Reshaping a minibinder against a DUF2116 zinc-ribbon protein

The binder covers a surface of helices, strands and a short loop, where leucine, isoleucine and proline lie among glutamates and lysines. That surface belongs to our target, a DUF2116 family Zn-ribbon domain-containing protein from Bacteroidota.

The target sequence is: MEPKTCLHCSKELVGRADKKFCDNQCRNEYNNTQNGTSNNYIRKVNRIIKMNRNILAELTPKDKSIKVTQKELTKLGFSFEYFTNTYTTKAEKTYFFCYEYGYLDLGSNYFALVYNKSYFEEK

The 67-residue starting binder is: SILYKIREILFNILHSLIFLKRRLRREGREEEAEKVYKMVEIQREMFYVIVQMVQIADELKEKEENQ

Computed backbone of the complex, before any changes:
């Protein structure tokens, strides 16, 4: 049978069959490493949303909407998988927002891009 | 139609300028990136103009087909 080793420091463990760490210090250090991995993923997703916002900002006038194609967005690096929030109008049209900039699927691979003038004025 | 071809060309120029600006900023060349950003602003206005022209042309064609 292979000896059980600490998940953090790799020293041989003595005690219960379900023991995973030498002591509380090793457990805490291991958990801190795992939390760092999760935080890195969260930061990666936030970076993608910020890039989306920057792409929309580069294309969108602040006083009117503009119609662009899906290919034009993806050529600039836009990812449709991530956004901050949505807004659904009374006409049941759903805008997706990356912070203050939004997009609406118009069909036929076209999108309307918009700027939310009120985004920074609330509160 | 010629307007759609012009739109594609103007977008390709805008795309190239945006990527040049991004590269310059990654390399820490901020003064050069700012000059390229001014070109991006001008090209973006030209793109807005062609998008409007295409929209007007499409609306005119739609009215003619509905008569």
């Amino acid at each position: 049978m292979e000896p059980k080793t600490c998940l953090h420091c790799s020293k041989e463990l003595v005690g219960r069959a379900d023991k995973k760490f030498c002591d509380n210090q090793c457990r805490n250090e291991y958990n801190n490493t795992q939390n760092g991995t999760s935080n890195n993923y969260i930061r990666k997703v936030n970076r993608i949303i910020k890039m989306n916002r920057n792409i929309l900002a580069e294309l969108t006038p602040k006083d009117k909407s503009i119609k662009v194609t899906q290919k034009e967005l993806t050529k600039l690096g836009f990812s449709f998988e991530y956004f901050t929030n949505t807004y659904t109008t009374k006409a049941e049209k759903t805008y997706f927002f990356c912070y203050e900039y939004g997009y609406l699927d118009l069909g036929s691979n076209y999108f309307a891009l918009v700027y939310n003038k009120s985004y920074f004025e609330e509160k | 139609s010629i307007l759609y071809k012009i739109r594609e060309i103007l977008f390709n120029i805008l795309h190239s300028l945006i990527f040049l600006k991004r590269r310059l900023r990654r390399e820490g060349r901020e003064e050069e990136a700012e000059k390229v950003y001014k070109m991006v602003e001008i090209q973006r206005e030209m793109f807005y103009v062609i998008v409007q022209m295409v929209q007007i042309a499409d609306e005119l064609k739609e009215k003619e087909e509905n008569q």

All structures here are computer models, and every binding outcome is predicted from them, not measured. The binder meets the target with two helices. Mutations are always in the binder, and each mutant is compared with the working design, the best one so far.

Before we order lysine in place of Arg44, does it hurt binding? Yes, predicted binding suffers. On the second helix, arginine rests against the target's Leu59, whereas lysine leans on its Glu58. The charge is unchanged, so arginine's reach or broad, flat tip may be what matters.

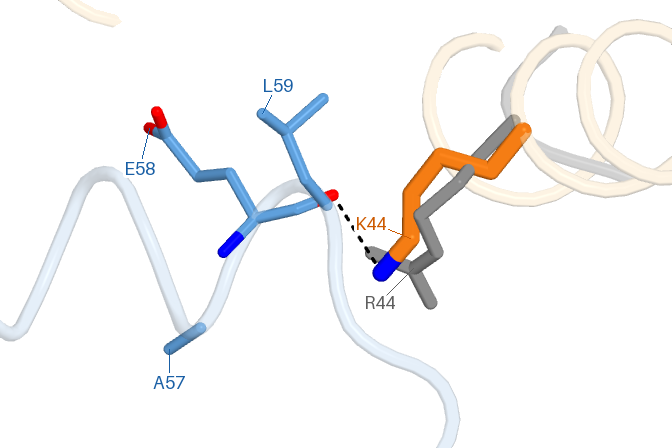
Lysine in place of Arg44 near the target's Ala57, Glu58 and Leu59, with the old side chain gray, the new one orange and the target's residues blue. The close-ups each come from a single predicted structure, whose polar contacts are dashed; a bond that most other predictions lack is treated as absent in the text.

Is the mutant with methionine in place of Leu20, arginine in place of Lys21 and lysine in place of Gln52 worse? No, it is predicted to be about equivalent, and we keep the working design. Position 21 retains its salt bridge to the target's Glu58, while a second bridge to that glutamate passes from the binder's Arg22 to Arg44. Positions 20 and 52 hardly engage the target before or after.

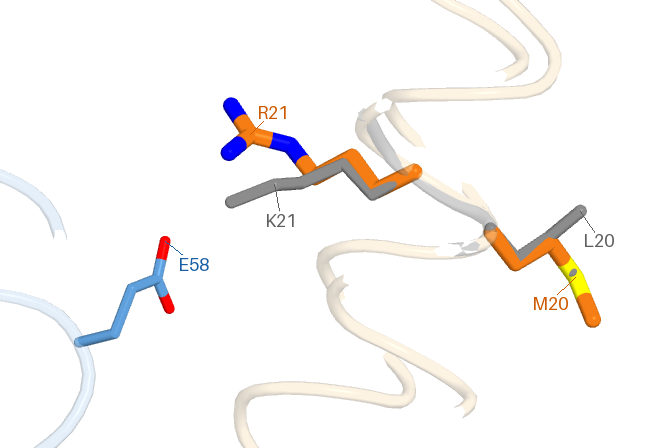
Arginine in place of Lys21 and methionine in place of Leu20, with the target's Glu58.

What comes of lysine in place of His15, histidine in place of Tyr37 and aspartate in place of Gln55? A predicted improvement, and all three enter the working design. Lys15, on the first helix, still lies against the target's Lys75 and Leu76, though histidine's backbone hydrogen bond is gone. Position 37 makes no lasting contact either way, but Asp55 forms a new salt bridge to the target's Lys67. The binder's Phe47 also reaches the target's Glu72, while Arg22 loses its bridge. The new charge pair is a plausible cause, but no mutant isolates it.

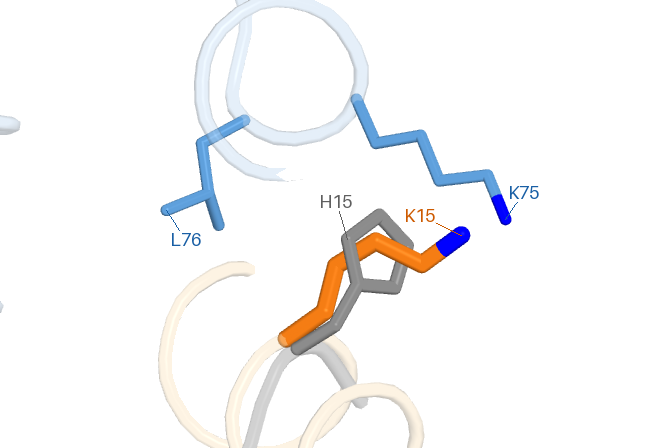
Lysine in place of His15 beside the target's Lys75 and Leu76.

Would ordering lysine in place of Arg44, tyrosine in place of Phe47 and glutamate in place of Lys61 cost us binding? Yes, a great deal, by prediction. Tyr47 keeps the ring's contacts and adds a hydrogen bond to the target's Glu72, the binder's Asn12 gains one to Lys75, and position 61 stays clear. Lys44 again gives up the target's Leu59, which may explain part of the loss. Extra hydrogen bonds do not guarantee a better interface.

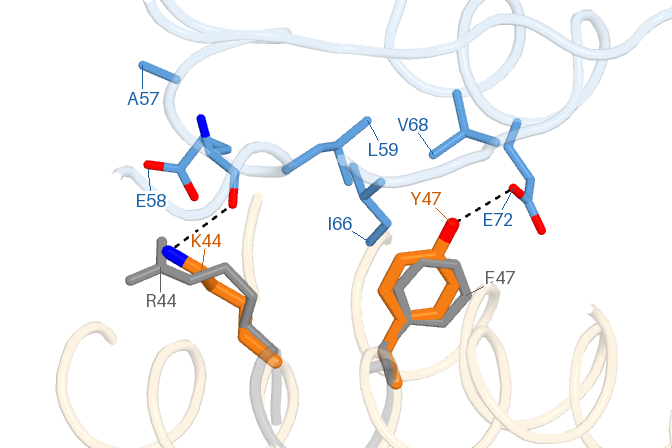
Tyrosine in place of Phe47 and lysine in place of Arg44, near the target's Glu58, Leu59, Ile66 and Glu72.

Is a mutant worse with lysine in place of Tyr4, histidine in place of Lys15 and lysine in place of Arg44? Yes, it is predicted to be worse. His15 recovers its hydrogen bond to the backbone of the target's Lys75. However, position 4 stops grazing the target's Tyr110, position 44 leaves Leu59, and the binder's Phe47 leaves Glu72. Lys44 is a suspect, having hurt on its own.

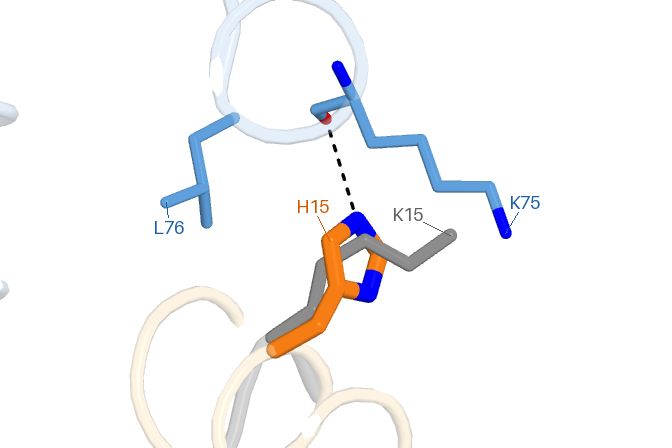
Histidine in place of Lys15 beside the target's Lys75 and Leu76.

What happens with asparagine in place of Arg7, glutamine in place of Lys21 and asparagine in place of Phe47? Predicted binding drops sharply, and the binder has no reliable placement. The original residues supply salt bridges to the target's Glu72 and Glu58, a hydrogen bond to its Lys67 backbone, and a ring against Ile66 and Glu72. Neutral amides presumably replace neither the charges nor the ring.

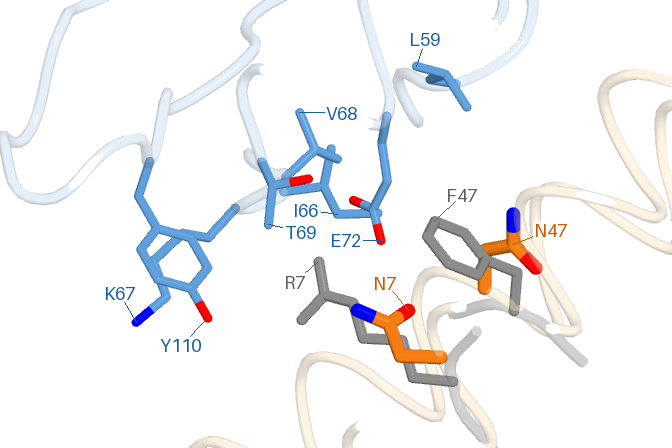
Asparagine in place of both Arg7 and Phe47, overlaid on the earlier pose near the target's Ile66, Lys67 and Glu72.

Before we order arginine in place of Lys21 by itself, does it hurt? No, it actually helps predicted binding, and it joins the working design. Both residues form a salt bridge from the first helix to the target's Glu58, but arginine's forked tip may fit the carboxylate better. Its earlier appearance brought no net gain, so companion mutations or the surrounding sequence seem to matter.

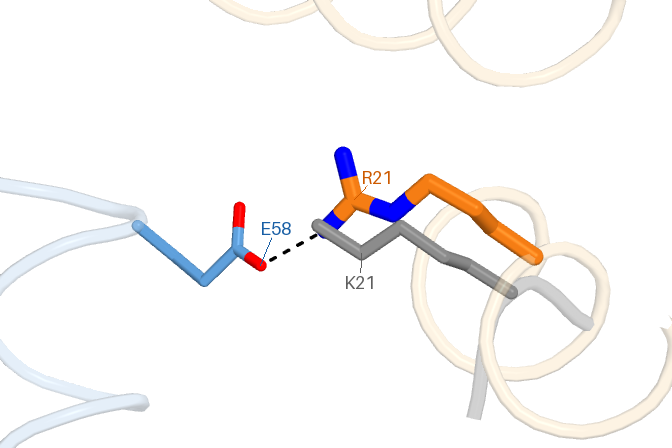
Arginine in place of Lys21 beside the target's Glu58.

Is the mutant with asparagine in place of Phe11 worse? Yes, far worse in the prediction, with no convincing bound arrangement. The first-helix ring lies against the target's Glu72, Lys75 and Leu76. Even charged residues have greasy carbon stems, and a small polar side chain probably cannot cover them.

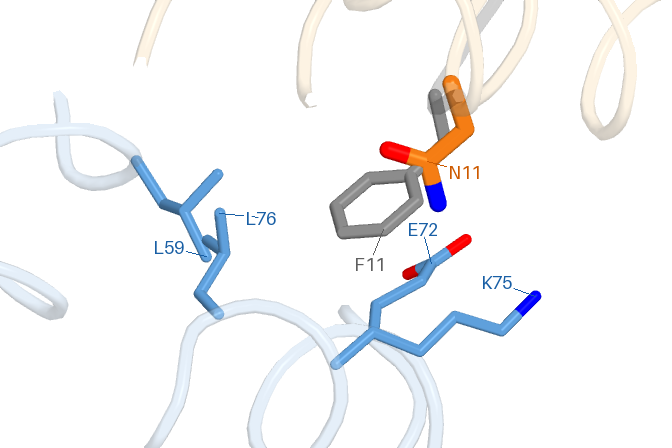
Asparagine in place of Phe11, overlaid on the earlier pose near the target's Glu72, Lys75 and Leu76.

What is the outcome of isoleucine in place of Leu14, leucine in place of Val40 and aspartate in place of Tyr48? A large predicted reduction, leaving the docking uncertain. Leu14 and Val40 only brush the target, but Tyr48 covers its Leu59, Pro61 and Ile66 and hydrogen-bonds to the Leu59 backbone. A short acid on that oily patch is the likeliest problem, though it is not tested alone.

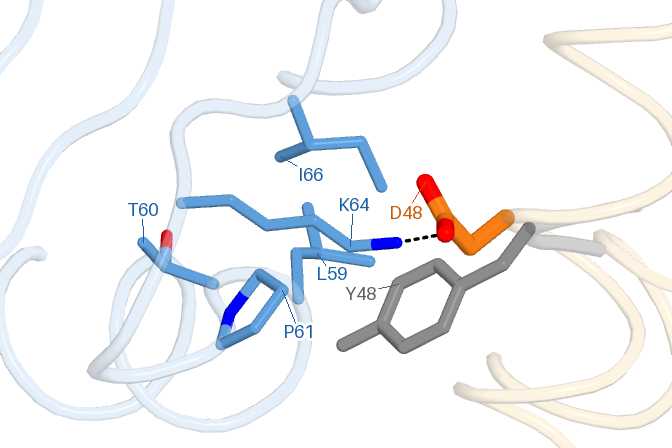
Aspartate in place of Tyr48 near the target's Leu59, Pro61 and Ile66.

If we order lysine in place of Arg26, lysine in place of Arg44 and arginine in place of Phe47, does binding suffer? Yes, heavily, the models say. Position 26 stays out of contact. Arg47 gains a salt bridge to the target's Glu72, but position 44 loses its bridge to Glu58 and shifts its backbone hydrogen bond to Ala57. The binder's Arg7 and Tyr48 lose their hydrogen bonds to the target's backbone too, suggesting that the damage spreads to neighbours.

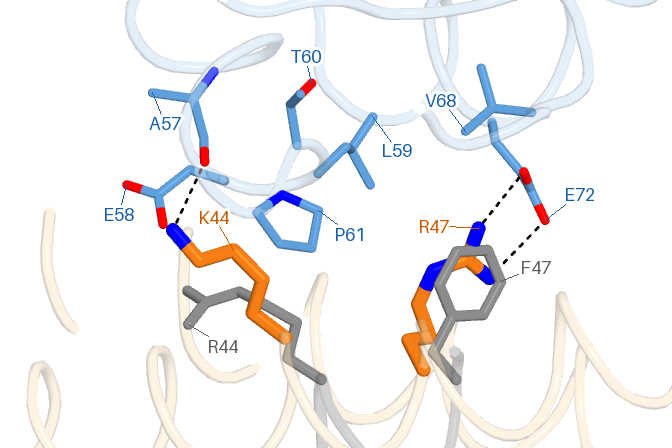
Lysine in place of Arg44 and arginine in place of Phe47, near the target's Ala57, Glu58 and Glu72.

Do we fare worse with isoleucine in place of Arg7, tryptophan in place of Phe47 and arginine in place of Tyr48? Yes, predicted binding is much worse, and no dependable pose emerges. Isoleucine cannot supply Arg7's polar contacts, tryptophan may crowd the target's Glu72, and arginine brings charge to the nonpolar patch under Tyr48. Any of these could be responsible.

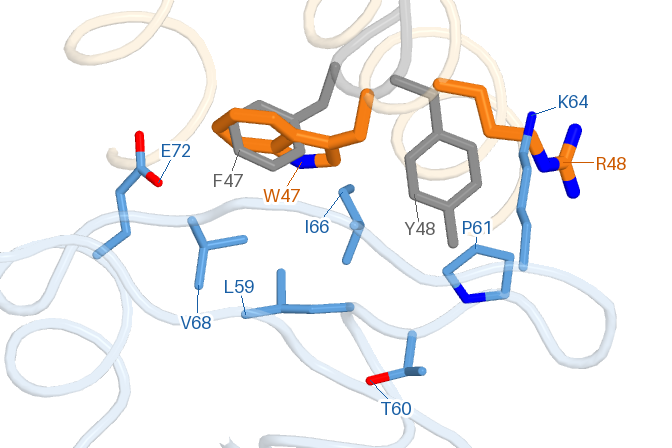
Arginine in place of Tyr48 and tryptophan in place of Phe47, overlaid on the earlier pose near the target's Leu59, Pro61, Ile66 and Glu72.

What follows from aspartate in place of Lys15, tryptophan in place of Phe19 and serine in place of Val40? A steep fall in predicted binding. The binder shifts, and none of the three new residues holds a steady contact. Position 15 leaves the target's Lys75 and Leu76, position 19 leaves Leu76, and the binder's Phe11, Arg44 and Phe47 shed contacts as well. Disturbing the cover over Leu76 may be what moves the binder.

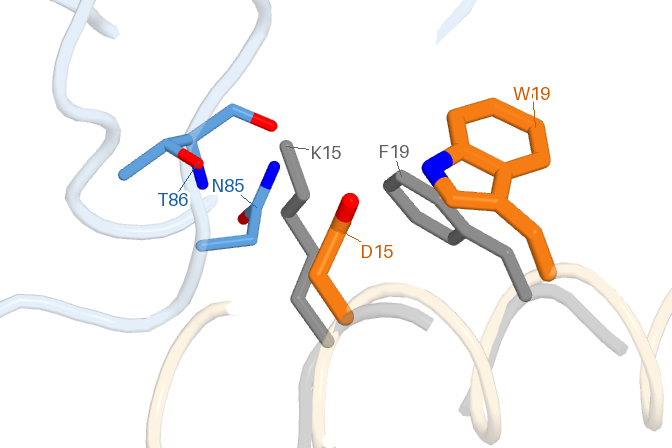
Aspartate in place of Lys15 and tryptophan in place of Phe19, with the old binder overlaid on the new pose and the target's Asn85 and Thr86 drawn.

Before lysine in place of Arg25 goes on order, does it hurt? Yes, predicted binding suffers. Neither side chain holds on to the target, and the binder's Phe47 even gains contact with the target's Ile66. The contacts do not explain this result.

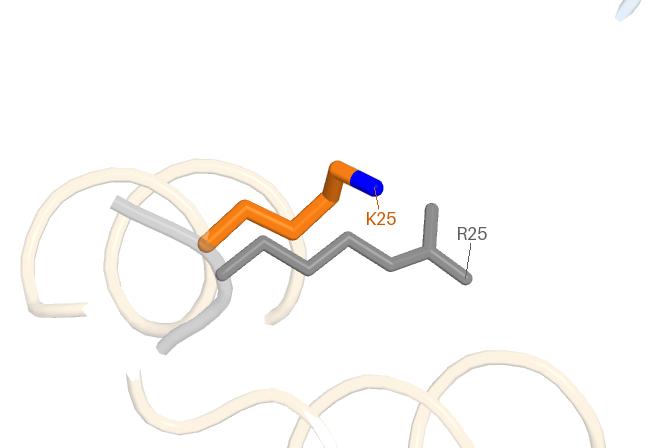
Lysine in place of Arg25, with no target residue close enough to draw.

Is the mutant with tyrosine in place of Phe11, asparagine in place of Leu14 and leucine in place of Arg21 worse? Yes, by a wide predicted margin, and its position on the target is unresolved. Leucine cannot form the salt bridge to the target's Glu58, asparagine puts a polar group near its Leu59, and tyrosine adds a hydroxyl to a well-packed ring. We cannot separate their effects.

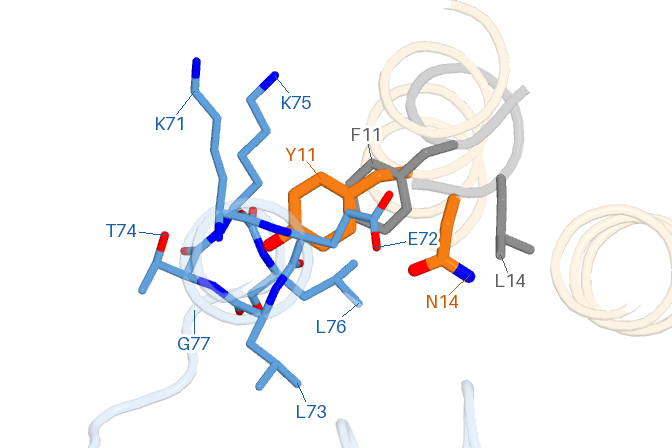
Tyrosine in place of Phe11 and asparagine in place of Leu14, overlaid on the earlier pose near the target's Glu72, Lys75 and Leu76.

What results from histidine in place of Phe11, asparagine in place of Ile18 and lysine in place of Phe47? A major predicted reduction, with no trustworthy model of the complex. Three hydrophobic residues that rest on the target's Glu58, Glu72, Lys75 and Leu76 all turn polar, which probably strips away too much packing.

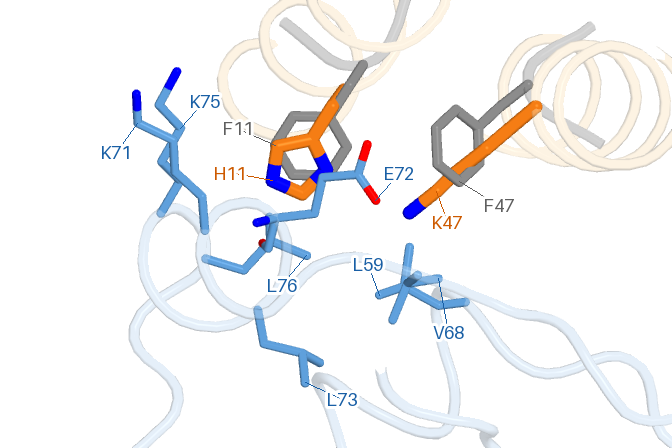
Histidine in place of Phe11 and lysine in place of Phe47, overlaid on the earlier pose near the target's Glu72, Lys75 and Leu76.

Would we lose binding by ordering valine in place of Arg7? Yes, the predicted loss is severe, and the binder cannot be placed with confidence. Valine offers neither the salt bridge to the target's Glu72 nor the hydrogen bond to its Lys67 backbone. As a lone mutation, it suggests that this arginine anchors the first helix.

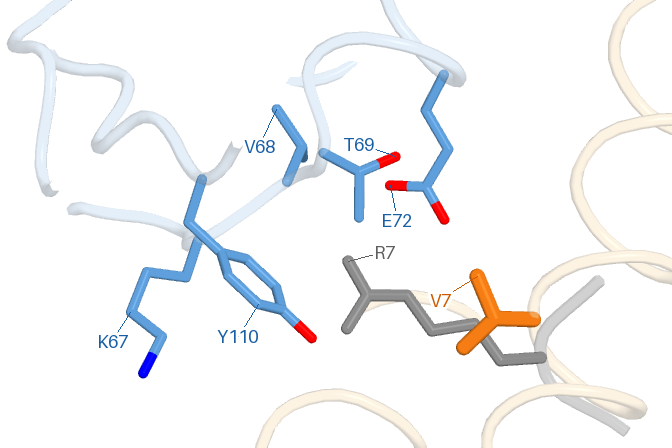
Valine in place of Arg7, overlaid on the earlier pose near the target's Lys67 and Glu72.

The best design overall carries Lys15, Arg21, His37 and Asp55. It is predicted to bind far better than the starting binder, with a confidently modelled interface.

Its sequence is: SILYKIREILFNILKSLIFLRRRLRREGREEEAEKVHKMVEIQREMFYVIVQMVDIADELKEKEENQ

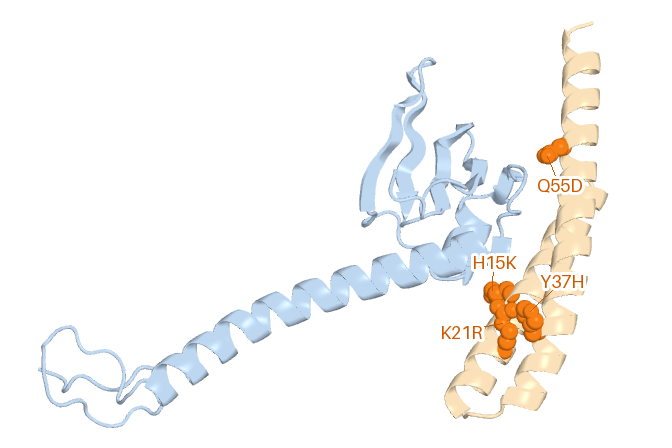
The final complex, with the target pale blue, the binder pale orange and the side chains that differ from the start as orange spheres.

So what does this target want? The predictions favor hydrophobic packing bordered by matched charges. Single mutations support the binder's Phe11 against the target's Glu72, Lys75 and Leu76, Arg7 reaching the target's Glu72 and Lys67 backbone, and arginine over lysine at binder positions 21 and 44, beside the target's Glu58.

Evidence from combined mutations is less certain. It favors the binder's Tyr48 on the target's Leu59, Pro61 and Ile66, Phe47 against Glu72, Ile18 against Glu58, Lys15 and Phe19 over Leu76, and Asp55 paired with Lys67. The models argue against shortening the contact arginines, making the packing residues small or charged, and assuming that a residue away from the interface, such as the binder's Arg25, is free to change.